Reshaping a minibinder against sporulation protein YqfC

The starting design is an 81-residue minibinder with two helices and three strands, and its target is the sporulation protein YqfC from Bacillota. Its first strand pairs with a target strand, its first helix lies against the target's sheet, and its third strand and second helix hold the target's positively charged N-terminal stretch. All structures and binding outcomes here are computed, not measured.

Target sequence: MSNKKRKIRLGRRVAEALDLPAEAVSGMPKLTLQGREAMLVENHKGLFECGENIVRLHTACGILRITGEGLTLLELSAERLYVAGKLCGAEYEP

Starting binder: SIAEIFEALLDLAEEFLGLGITIELYMSPNTLILVLKSEEKGEEYVIIIEDVDEKDVDEIIEEIEEAAEEFLEEVEEEEEQ

In silico complex, binder last:
């Protein structure tokens, strides 16, 4: 496909030209940040709650809580969710 | 707290937006895997932070910021002819 150069940092160690192994990210949602006013979430397991200050998602790793102000969903599908608004944080619930 | 870490990532993402750099994050309760991407330069930098729930938040933010600076230096080098 592409000849991308890739380095992997683990702590202070750096390795060059490694692909990110699928096993390492298996089951994790993927969050793509586009500035601080939009976020794409992939590999979620469904919307749990959505409001203007909070979006809560099921994931294979638990419930992911996204916080912000004026949040709205620009896209929602089986495994993709596109959140717009002022993003403040994200964390897993206990 | 993880909220402090994510806010640092948001600040970084805001800076990177003007530079054409994308931040992708794979996230679990104890692991953060960041991928810094410059699609224009074809460069990626993967930062794996394990045991996030056992580490000091300031250390994690420092690791992320150090990696971001390192990536910016590499991207700038690729622009020179």
């Amino acid at each position: 496909m592409s000849n991308k150069k890739r380095k992997i940092r683990l702590g202070r160690r750096v390795a060059e030209a490694l692909d990110l192994p699928a096993e390492a990210v298996s089951g994790m949602p993927k969050l793509t940040l586009q500035g601080r006013e939009a976020m794409l979430v992939e590999n979620h397991k469904g919307l749990f709650e959505c409001g203007e200050n909070i979006v809560r998602l099921h994931t294979a790793c638990g419930i992911l809580r996204i916080t912000g102000e004026g949040l709205t969903l620009l896209e929602l599908s089986a495994e993709r969710l596109y959140v717009a608004g002022k993003l403040c944080g994200a964390e897993y619930e206990p | 707290s993880i909220a402090e870490i994510f806010e640092a990532l948001l600040d970084l993402a805001e800076e990177f937006l003007g530079l054409g750099i994308t931040i992708e994050l794979y996230m679990s309760p104890n692991t953060l895997i960041l991928v810094l991407k410059s699609e224009e330069k074809g460069e990626e930098y993967v930062i794996i932070i394990e045991d996030v729930d056992e580490k000091d938040v300031d250390e994690i933010i420092e690791e992320i910021e150090e990696a971001a600076e390192e990536f910016l230096e590499e991207v700038e080098e690729e622009e020179e002819q």

The first candidate is A67F, in the second helix, where the binder's Ala67 only grazes target Arg9. Under A67F, predicted affinity does not appreciably move. The pose shifts and the new ring merely brushes target Leu10, so the added bulk seems to find no pocket. The starting design remains the running best.

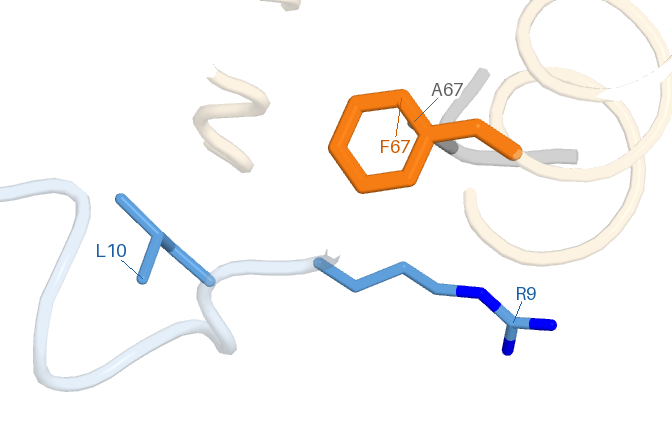
A67F near target Arg9 and Leu10, with the old side chain in gray, the new one in orange and target residues in blue. The close-ups each come from a single predicted structure, whose polar contacts are dashed; the text counts only contacts that most of the models share.

E44Q removes a charge from the third strand, where Glu44 forms salt bridges with target Lys4 and Arg6 and backbone hydrogen bonds with target Lys5 and Lys7. Once E44Q is introduced, the modelled interaction persists at about the same strength. In a shifted pose, Gln44 bonds to the backbone of target Leu18, and binder Val46 loses its backbone pairing. The grip on the N-terminal stretch may be worth less than it looks.

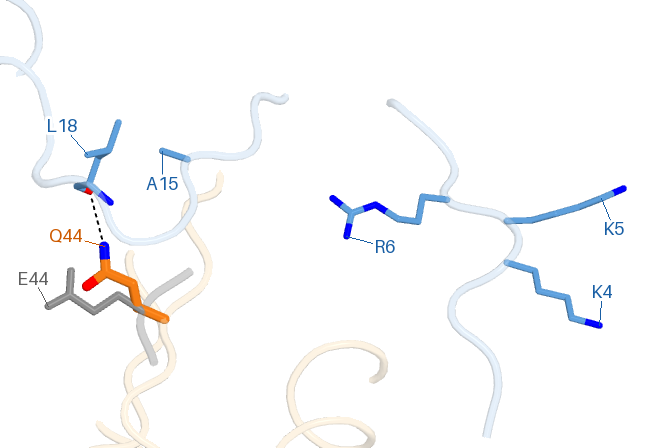
E44Q with target Lys4, Lys5, Arg6, Ala15 and Leu18.

T31G/E43K/E74Y replaces Thr31, which rests against target Met28, Glu43, which skims target Lys5, and Glu74, which pairs with target Lys7. With these replacements, the complex is expected to form about as readily. Gly31 and Lys43 have no stable partners, and Tyr74 just reaches target Lys4. Another salt bridge to the N-terminal stretch appears dispensable, and the starting design stays.

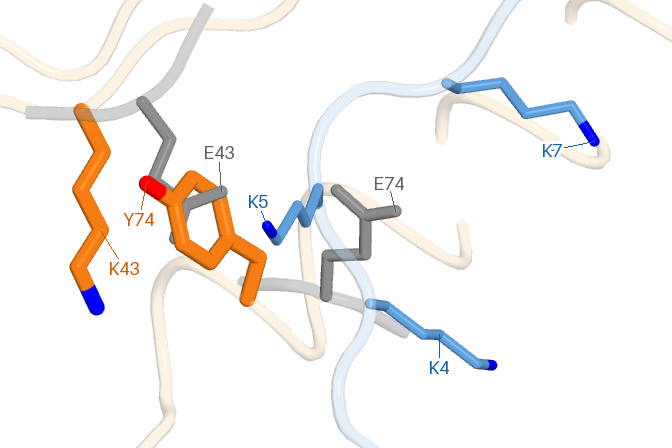
E74Y and E43K beside target Lys4, Lys5 and Lys7.

F6W enlarges a ring in the first helix, where Phe6 sits against target Leu31, Leu33, Gly89 and Ala90. The bottom line on F6W is improved predicted binding. Trp6 keeps those neighbors, reaches target Met39 and hydrogen bonds to the backbone of target Ala90. Tryptophan probably suits this patch because it offers both a broad nonpolar face and a ring NH for a backbone carbonyl. This candidate becomes the running best.

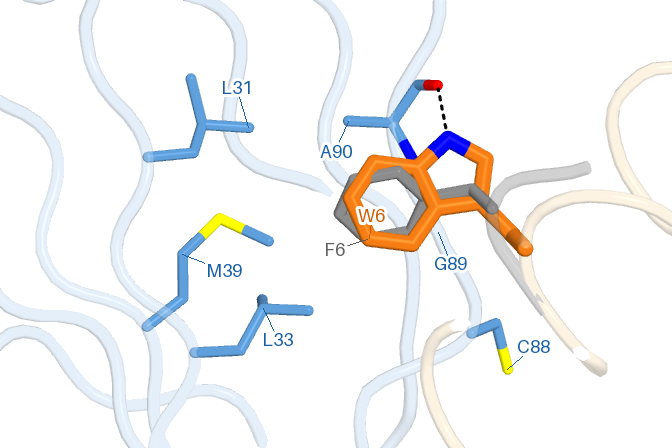
F6W among target Leu31, Leu33, Met39, Gly89 and Ala90.

S28G strips the side chain from a binder loop residue that leans on target Met28. In the S28G variant, the computed bond with the target is about as strong as in the running best. Gly28 lightly touches target Met28, Cys61 and Tyr92, while binder Pro29 trades target Tyr92 for Cys61. The loop seems to resettle without net gain.

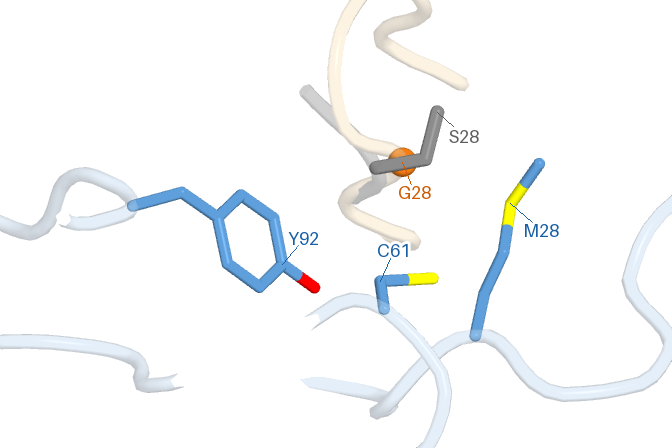
S28G near target Met28, Cys61 and Tyr92.

D11E/E24K/E43I alters Asp11 and Glu24, salt bridged to target Arg36 and Lys30 respectively, and Glu43, at the fringe of target Lys5. Under these replacements, predicted affinity holds roughly level. Glu11 loses the bridge, Ile43 stays peripheral, and Lys24 lies along target Lys30 and Thr32 despite the neighboring positive charge. Neither bridge looks essential, perhaps because water screens these charges.

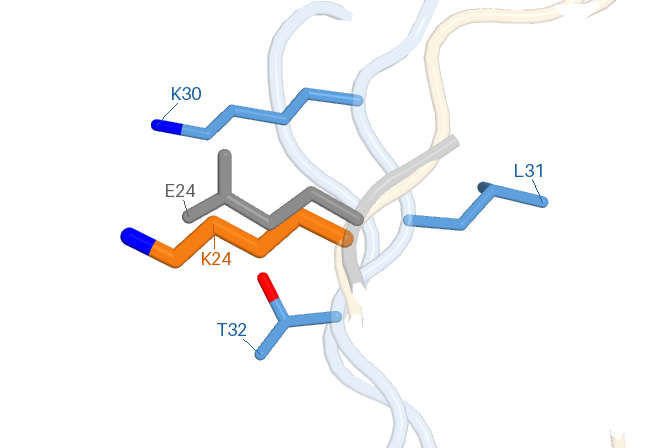
E24K beside target Lys30, Leu31 and Thr32.

Next is L25M/I47Q/A67L. Binder Leu25 pairs its backbone with target Leu31 and touches target Leu33, while Ile47 and, faintly, Ala67 meet target Arg9. Once these are introduced, the modelled interaction is essentially unaltered. Met25 keeps the pairing and contacts both leucines, as a flexible nonpolar substitute might. Gln47 and Leu67 make no lasting contact.

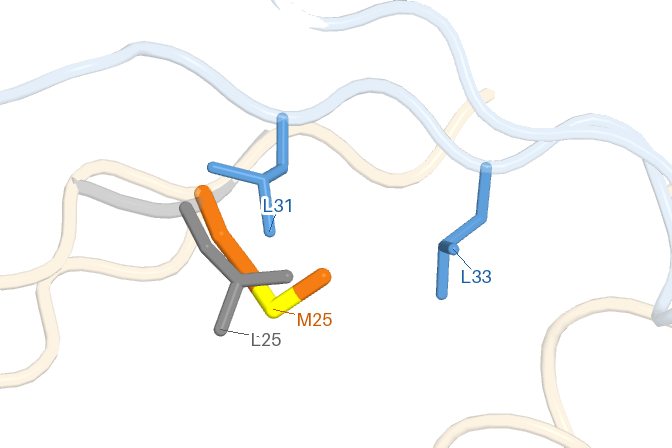
L25M against target Leu31 and Leu33.

P29R/K41Y/V46R changes two loops and the third strand. Binder Pro29 rests on target Tyr92, Lys41 has no regular partner, and Val46 lies against target Arg6 and Ile8 while pairing with the backbone of target Lys7 and Arg9. If the binder undergoes these replacements, its complex is predicted to form more readily.

The pose shifts. Arg29 keeps target Tyr92 and adds hydrogen bonds to the backbone of target Cys61 and Glu93. Arg46 leaves the N-terminal stretch for target Leu20, and Tyr41 stays unengaged. The reach and hydrogen bond donors of Arg29 offer a plausible explanation, though no replacement is tested alone. All three join F6W in the running best.

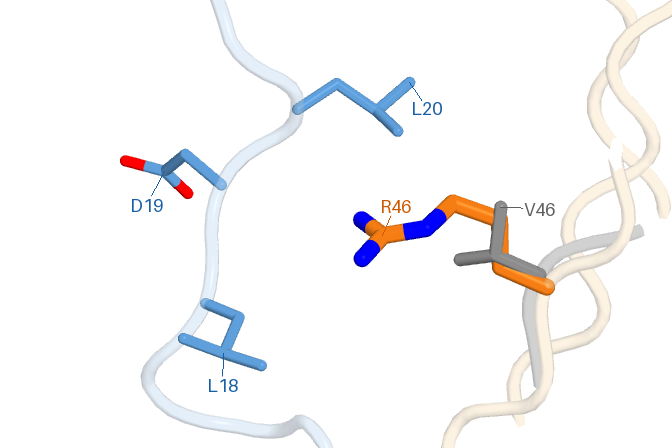
V46R near target Leu18, Asp19 and Leu20, with the old binder laid onto the new pose.

L10N/L25K/I33W replaces three nonpolar binder residues. Leu10 nestles against target Arg36, Leu87 and Cys88, Leu25 pairs with target Leu31, and Ile33 meets target Leu20 and Met28. In this variant, the predicted bond is far weaker than in the running best. No reliable pose emerges, so the new contacts are unknown. Polar groups on a greasy surface or crowding by tryptophan could each be responsible, and the candidate is dropped.

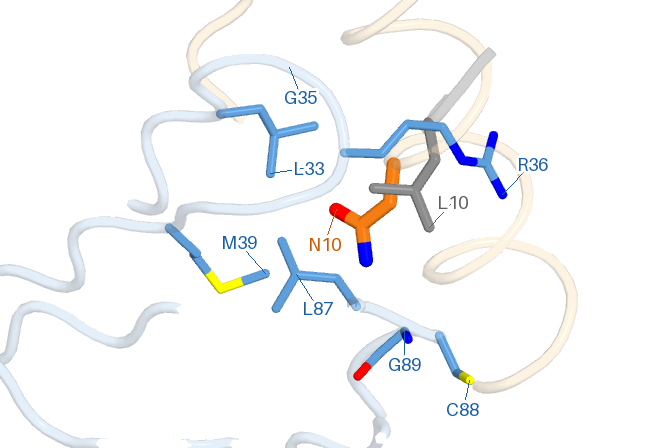
L10N near target Leu33, Arg36, Leu87 and Cys88, with the variant laid onto the earlier design's pose.

M27G/R29A/R46L comes next. Binder Met27 hydrogen bonds through its backbone to target Pro29 and Tyr92 and leans on that tyrosine, Arg29 bonds to target Cys61 and Glu93, and Arg46 touches target Leu20. In this variant, the computed bond is weaker than in the running best. The pose shifts, Gly27 keeps only glancing contacts, Ala29 disengages, and Leu46 pairs with the backbone of target Arg9. Losing the side chains around target Tyr92 is a likely cost.

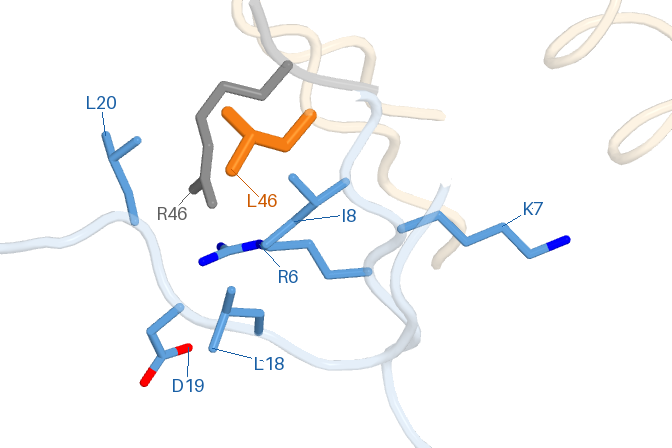
R46L with target Arg6, Lys7, Ile8, Leu18, Asp19 and Leu20.

I2R/L17E/I23L replaces Ile2, against target Glu91, Leu17, against target Gln34 and Gly35, and Ile23, paired with target Leu33. Under this set, predicted affinity stays about where it was. Leu23 preserves both backbone pairing and packing, as befits a conservative swap, and Glu17 retains target Gly35. Arg2 only grazes target Glu91, so the opposite charges yield no salt bridge.

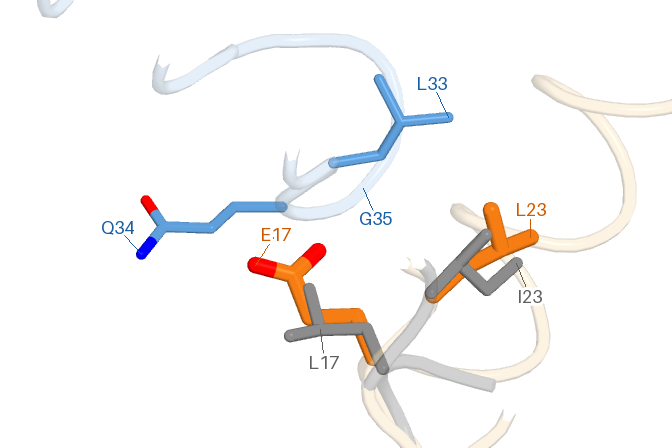
I23L and L17E beside target Leu33, Gln34 and Gly35.

I2R/Y45A/R46L revisits Ile2 at target Glu91 and Arg46 at target Leu20, and trims the unengaged Tyr45. Once these are introduced, the modelled interaction remains much the same. In a shifted pose, Arg2 skims target Glu91, Ala45 meets target Arg12, and Leu46 keeps target Leu20. Arginine thus seems unnecessary at binder position 46, which points toward M27G or R29A for the earlier loss.

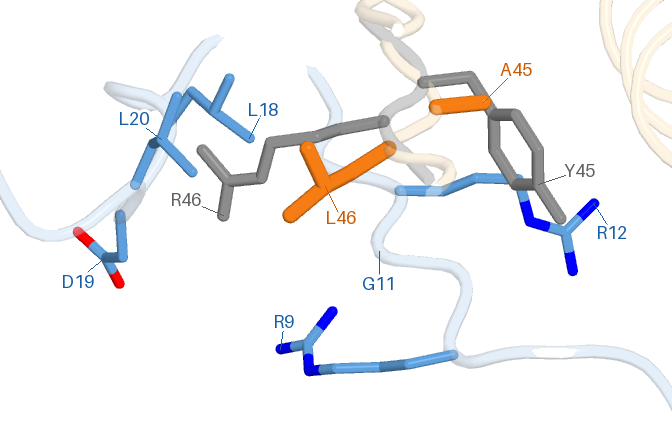
R46L and Y45A with target Arg9, Arg12, Leu18 and Leu20.

W6F/A13M/Y26F changes Trp6, bonded to target Ala90, Ala13, tucked against target Leu33 and Gly35, and Tyr26, set among target Leu20, Val25, Met28 and Lys30. If the binder takes these on, its complex is expected to form far less readily. Both phenylalanines keep the old packing partners, but the hydrogen bond to Ala90 disappears, Met13 extends to target Gln34, and the pose shifts. Undoing F6W probably contributes, and methionine may push the helix out of place.

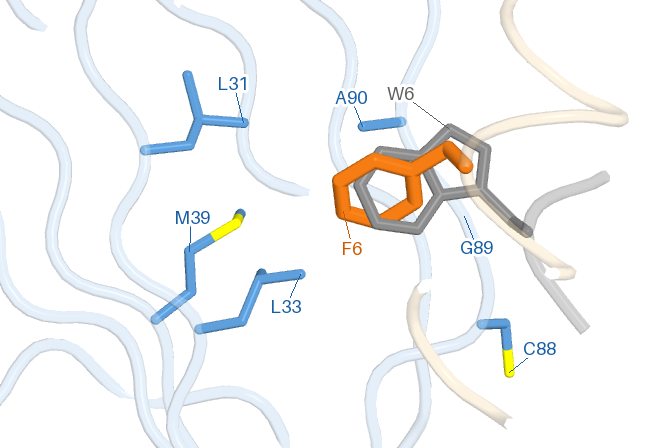
W6F among target Leu31, Leu33, Met39, Gly89 and Ala90.

L17E/Y26W/E70M replaces Leu17 at target Gln34 and Gly35, Tyr26 in the patch around target Val25, and Glu70, which now has no stable partner. The bottom line is that predicted binding is largely unaffected. Glu17 holds target Gly35, Met70 brushes target Leu10, and Trp26 keeps the tyrosine's neighbors. That patch apparently accepts a larger ring without rewarding it.

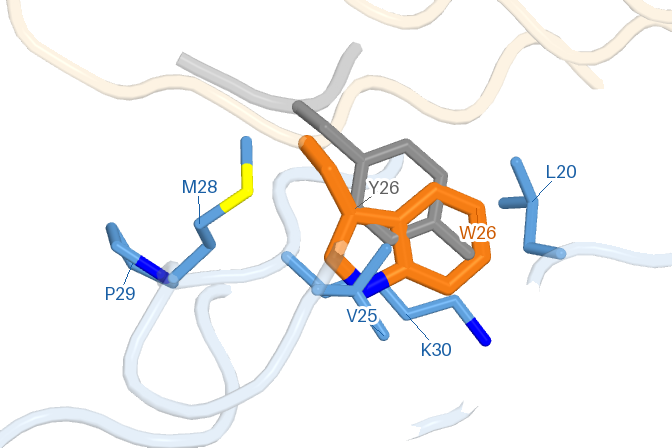
Y26W among target Leu20, Val25, Met28, Pro29 and Lys30.

L17E now appears alone, changing the first-helix leucine that covers target Gln34 and Gly35. In the L17E variant, the computed bond is about as strong as in the running best. Glu17 gives up Gln34 and keeps Gly35, suggesting a rim position where a charge can stay in water.

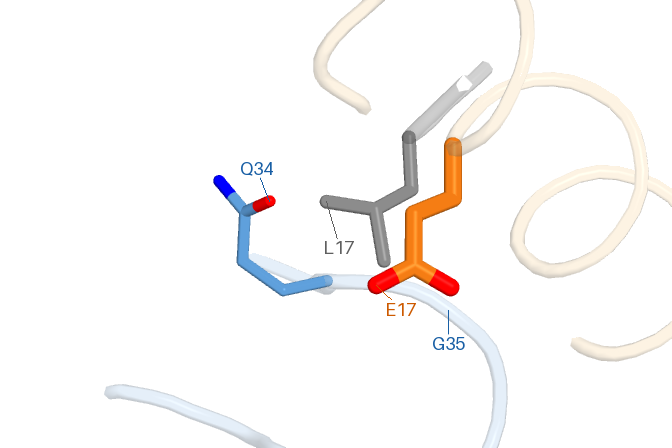
L17E beside target Gln34 and Gly35.

E44V replaces binder Glu44, which has no persistent target contact in the running best. Under E44V, predicted affinity hardly moves. Val44 finds no partner either, so although valine generally favors strands, it seems to have nothing to offer the interface here.

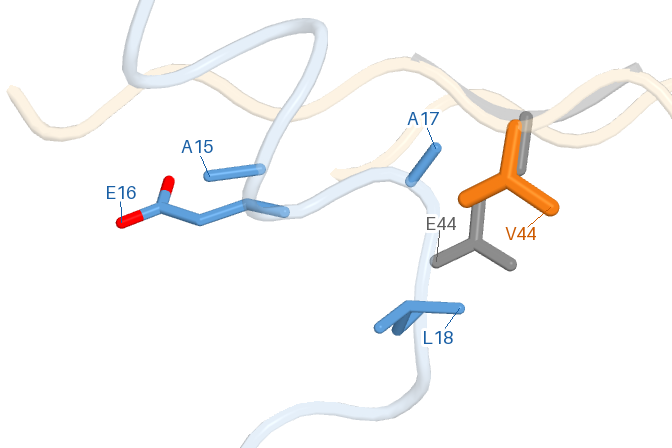
E44V with target Ala15, Glu16, Ala17 and Leu18.

Y45A removes the ring of binder Tyr45, likewise free of the target. Once Y45A is introduced, the modelled interaction carries on at similar strength. Ala45 remains out of contact, while the pose shifts and binder Ala13 gains a backbone hydrogen bond with target Gly35. The ring appears to matter little to the interface.

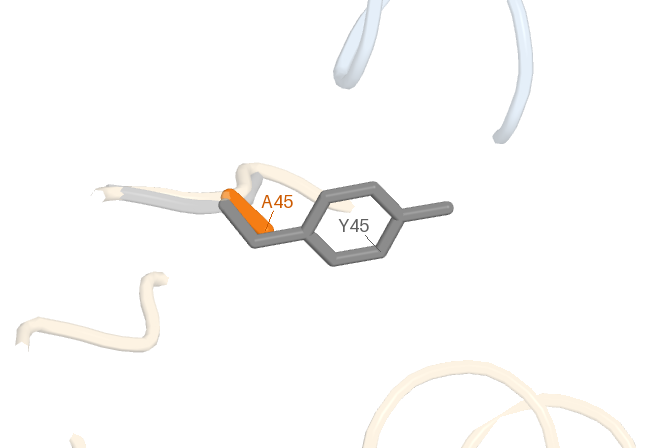
Y45A with the old binder laid onto the new pose and no target residue close enough to draw.

A13F/E44I/E74D replaces Ala13, close against target Leu33 and Gly35, along with the unengaged Glu44 and Glu74. If the binder undergoes these replacements, its complex is predicted to form much less readily. Phe13 contacts only Leu33, Ile44 grazes target Ile8 and Leu10, and Asp74 stays free. As the pose shifts, binder Leu10 loses target Leu87 and binder Leu17 loses target Gly35. Together with the A13M candidate, this suggests there is little room at position 13, though neither isolates it.

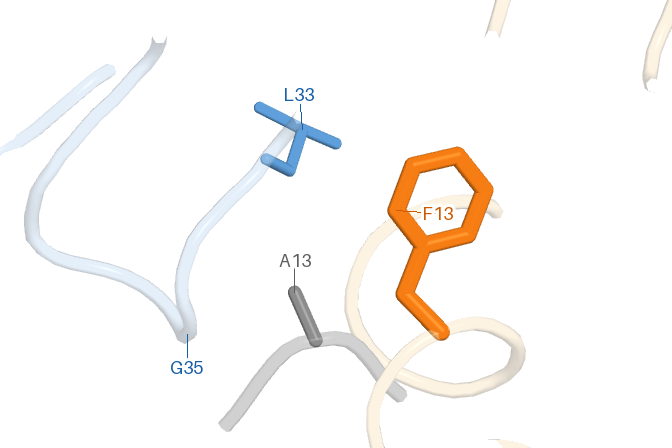
A13F against target Leu33 and Gly35.

The best design overall carries F6W/P29R/K41Y/V46R: SIAEIWEALLDLAEEFLGLGITIELYMSRNTLILVLKSEEYGEEYRIIIEDVDEKDVDEIIEEIEEAAEEFLEEVEEEEEQ

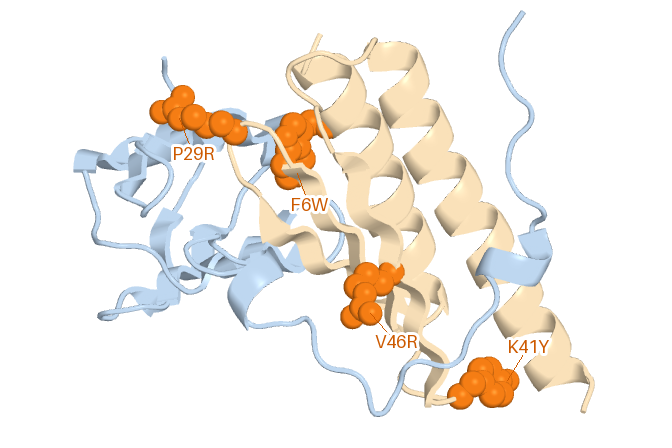
The final complex, with the target in pale blue, the binder in pale orange and side chains that differ from the start as orange spheres.

The predictions favor a binder that pairs its first strand with the target through positions 23, 25 and 27 and seats its first helix against the target's sheet. The clearest preference is tryptophan at binder position 6, covering the nonpolar patch around target Leu31 and Met39 while bonding to the backbone of target Ala90. Evidence from combined replacements also supports nonpolar side chains at binder positions 10, 23, 25, 27 and 33, a small one at 13, an aromatic ring at 26, and a long hydrogen bond donor such as arginine at 29.

The candidates with poorer predicted binding warn against enlarging binder Ala13, cutting back Met27 and Arg29 together, or combining polar residues at 10 and 25 with extra bulk at 33. Binder positions 17, 44 and 45 are forgiving, and the salt bridges tested, including those to the target's N-terminal stretch, appear to count for less than a close fit against its sheet.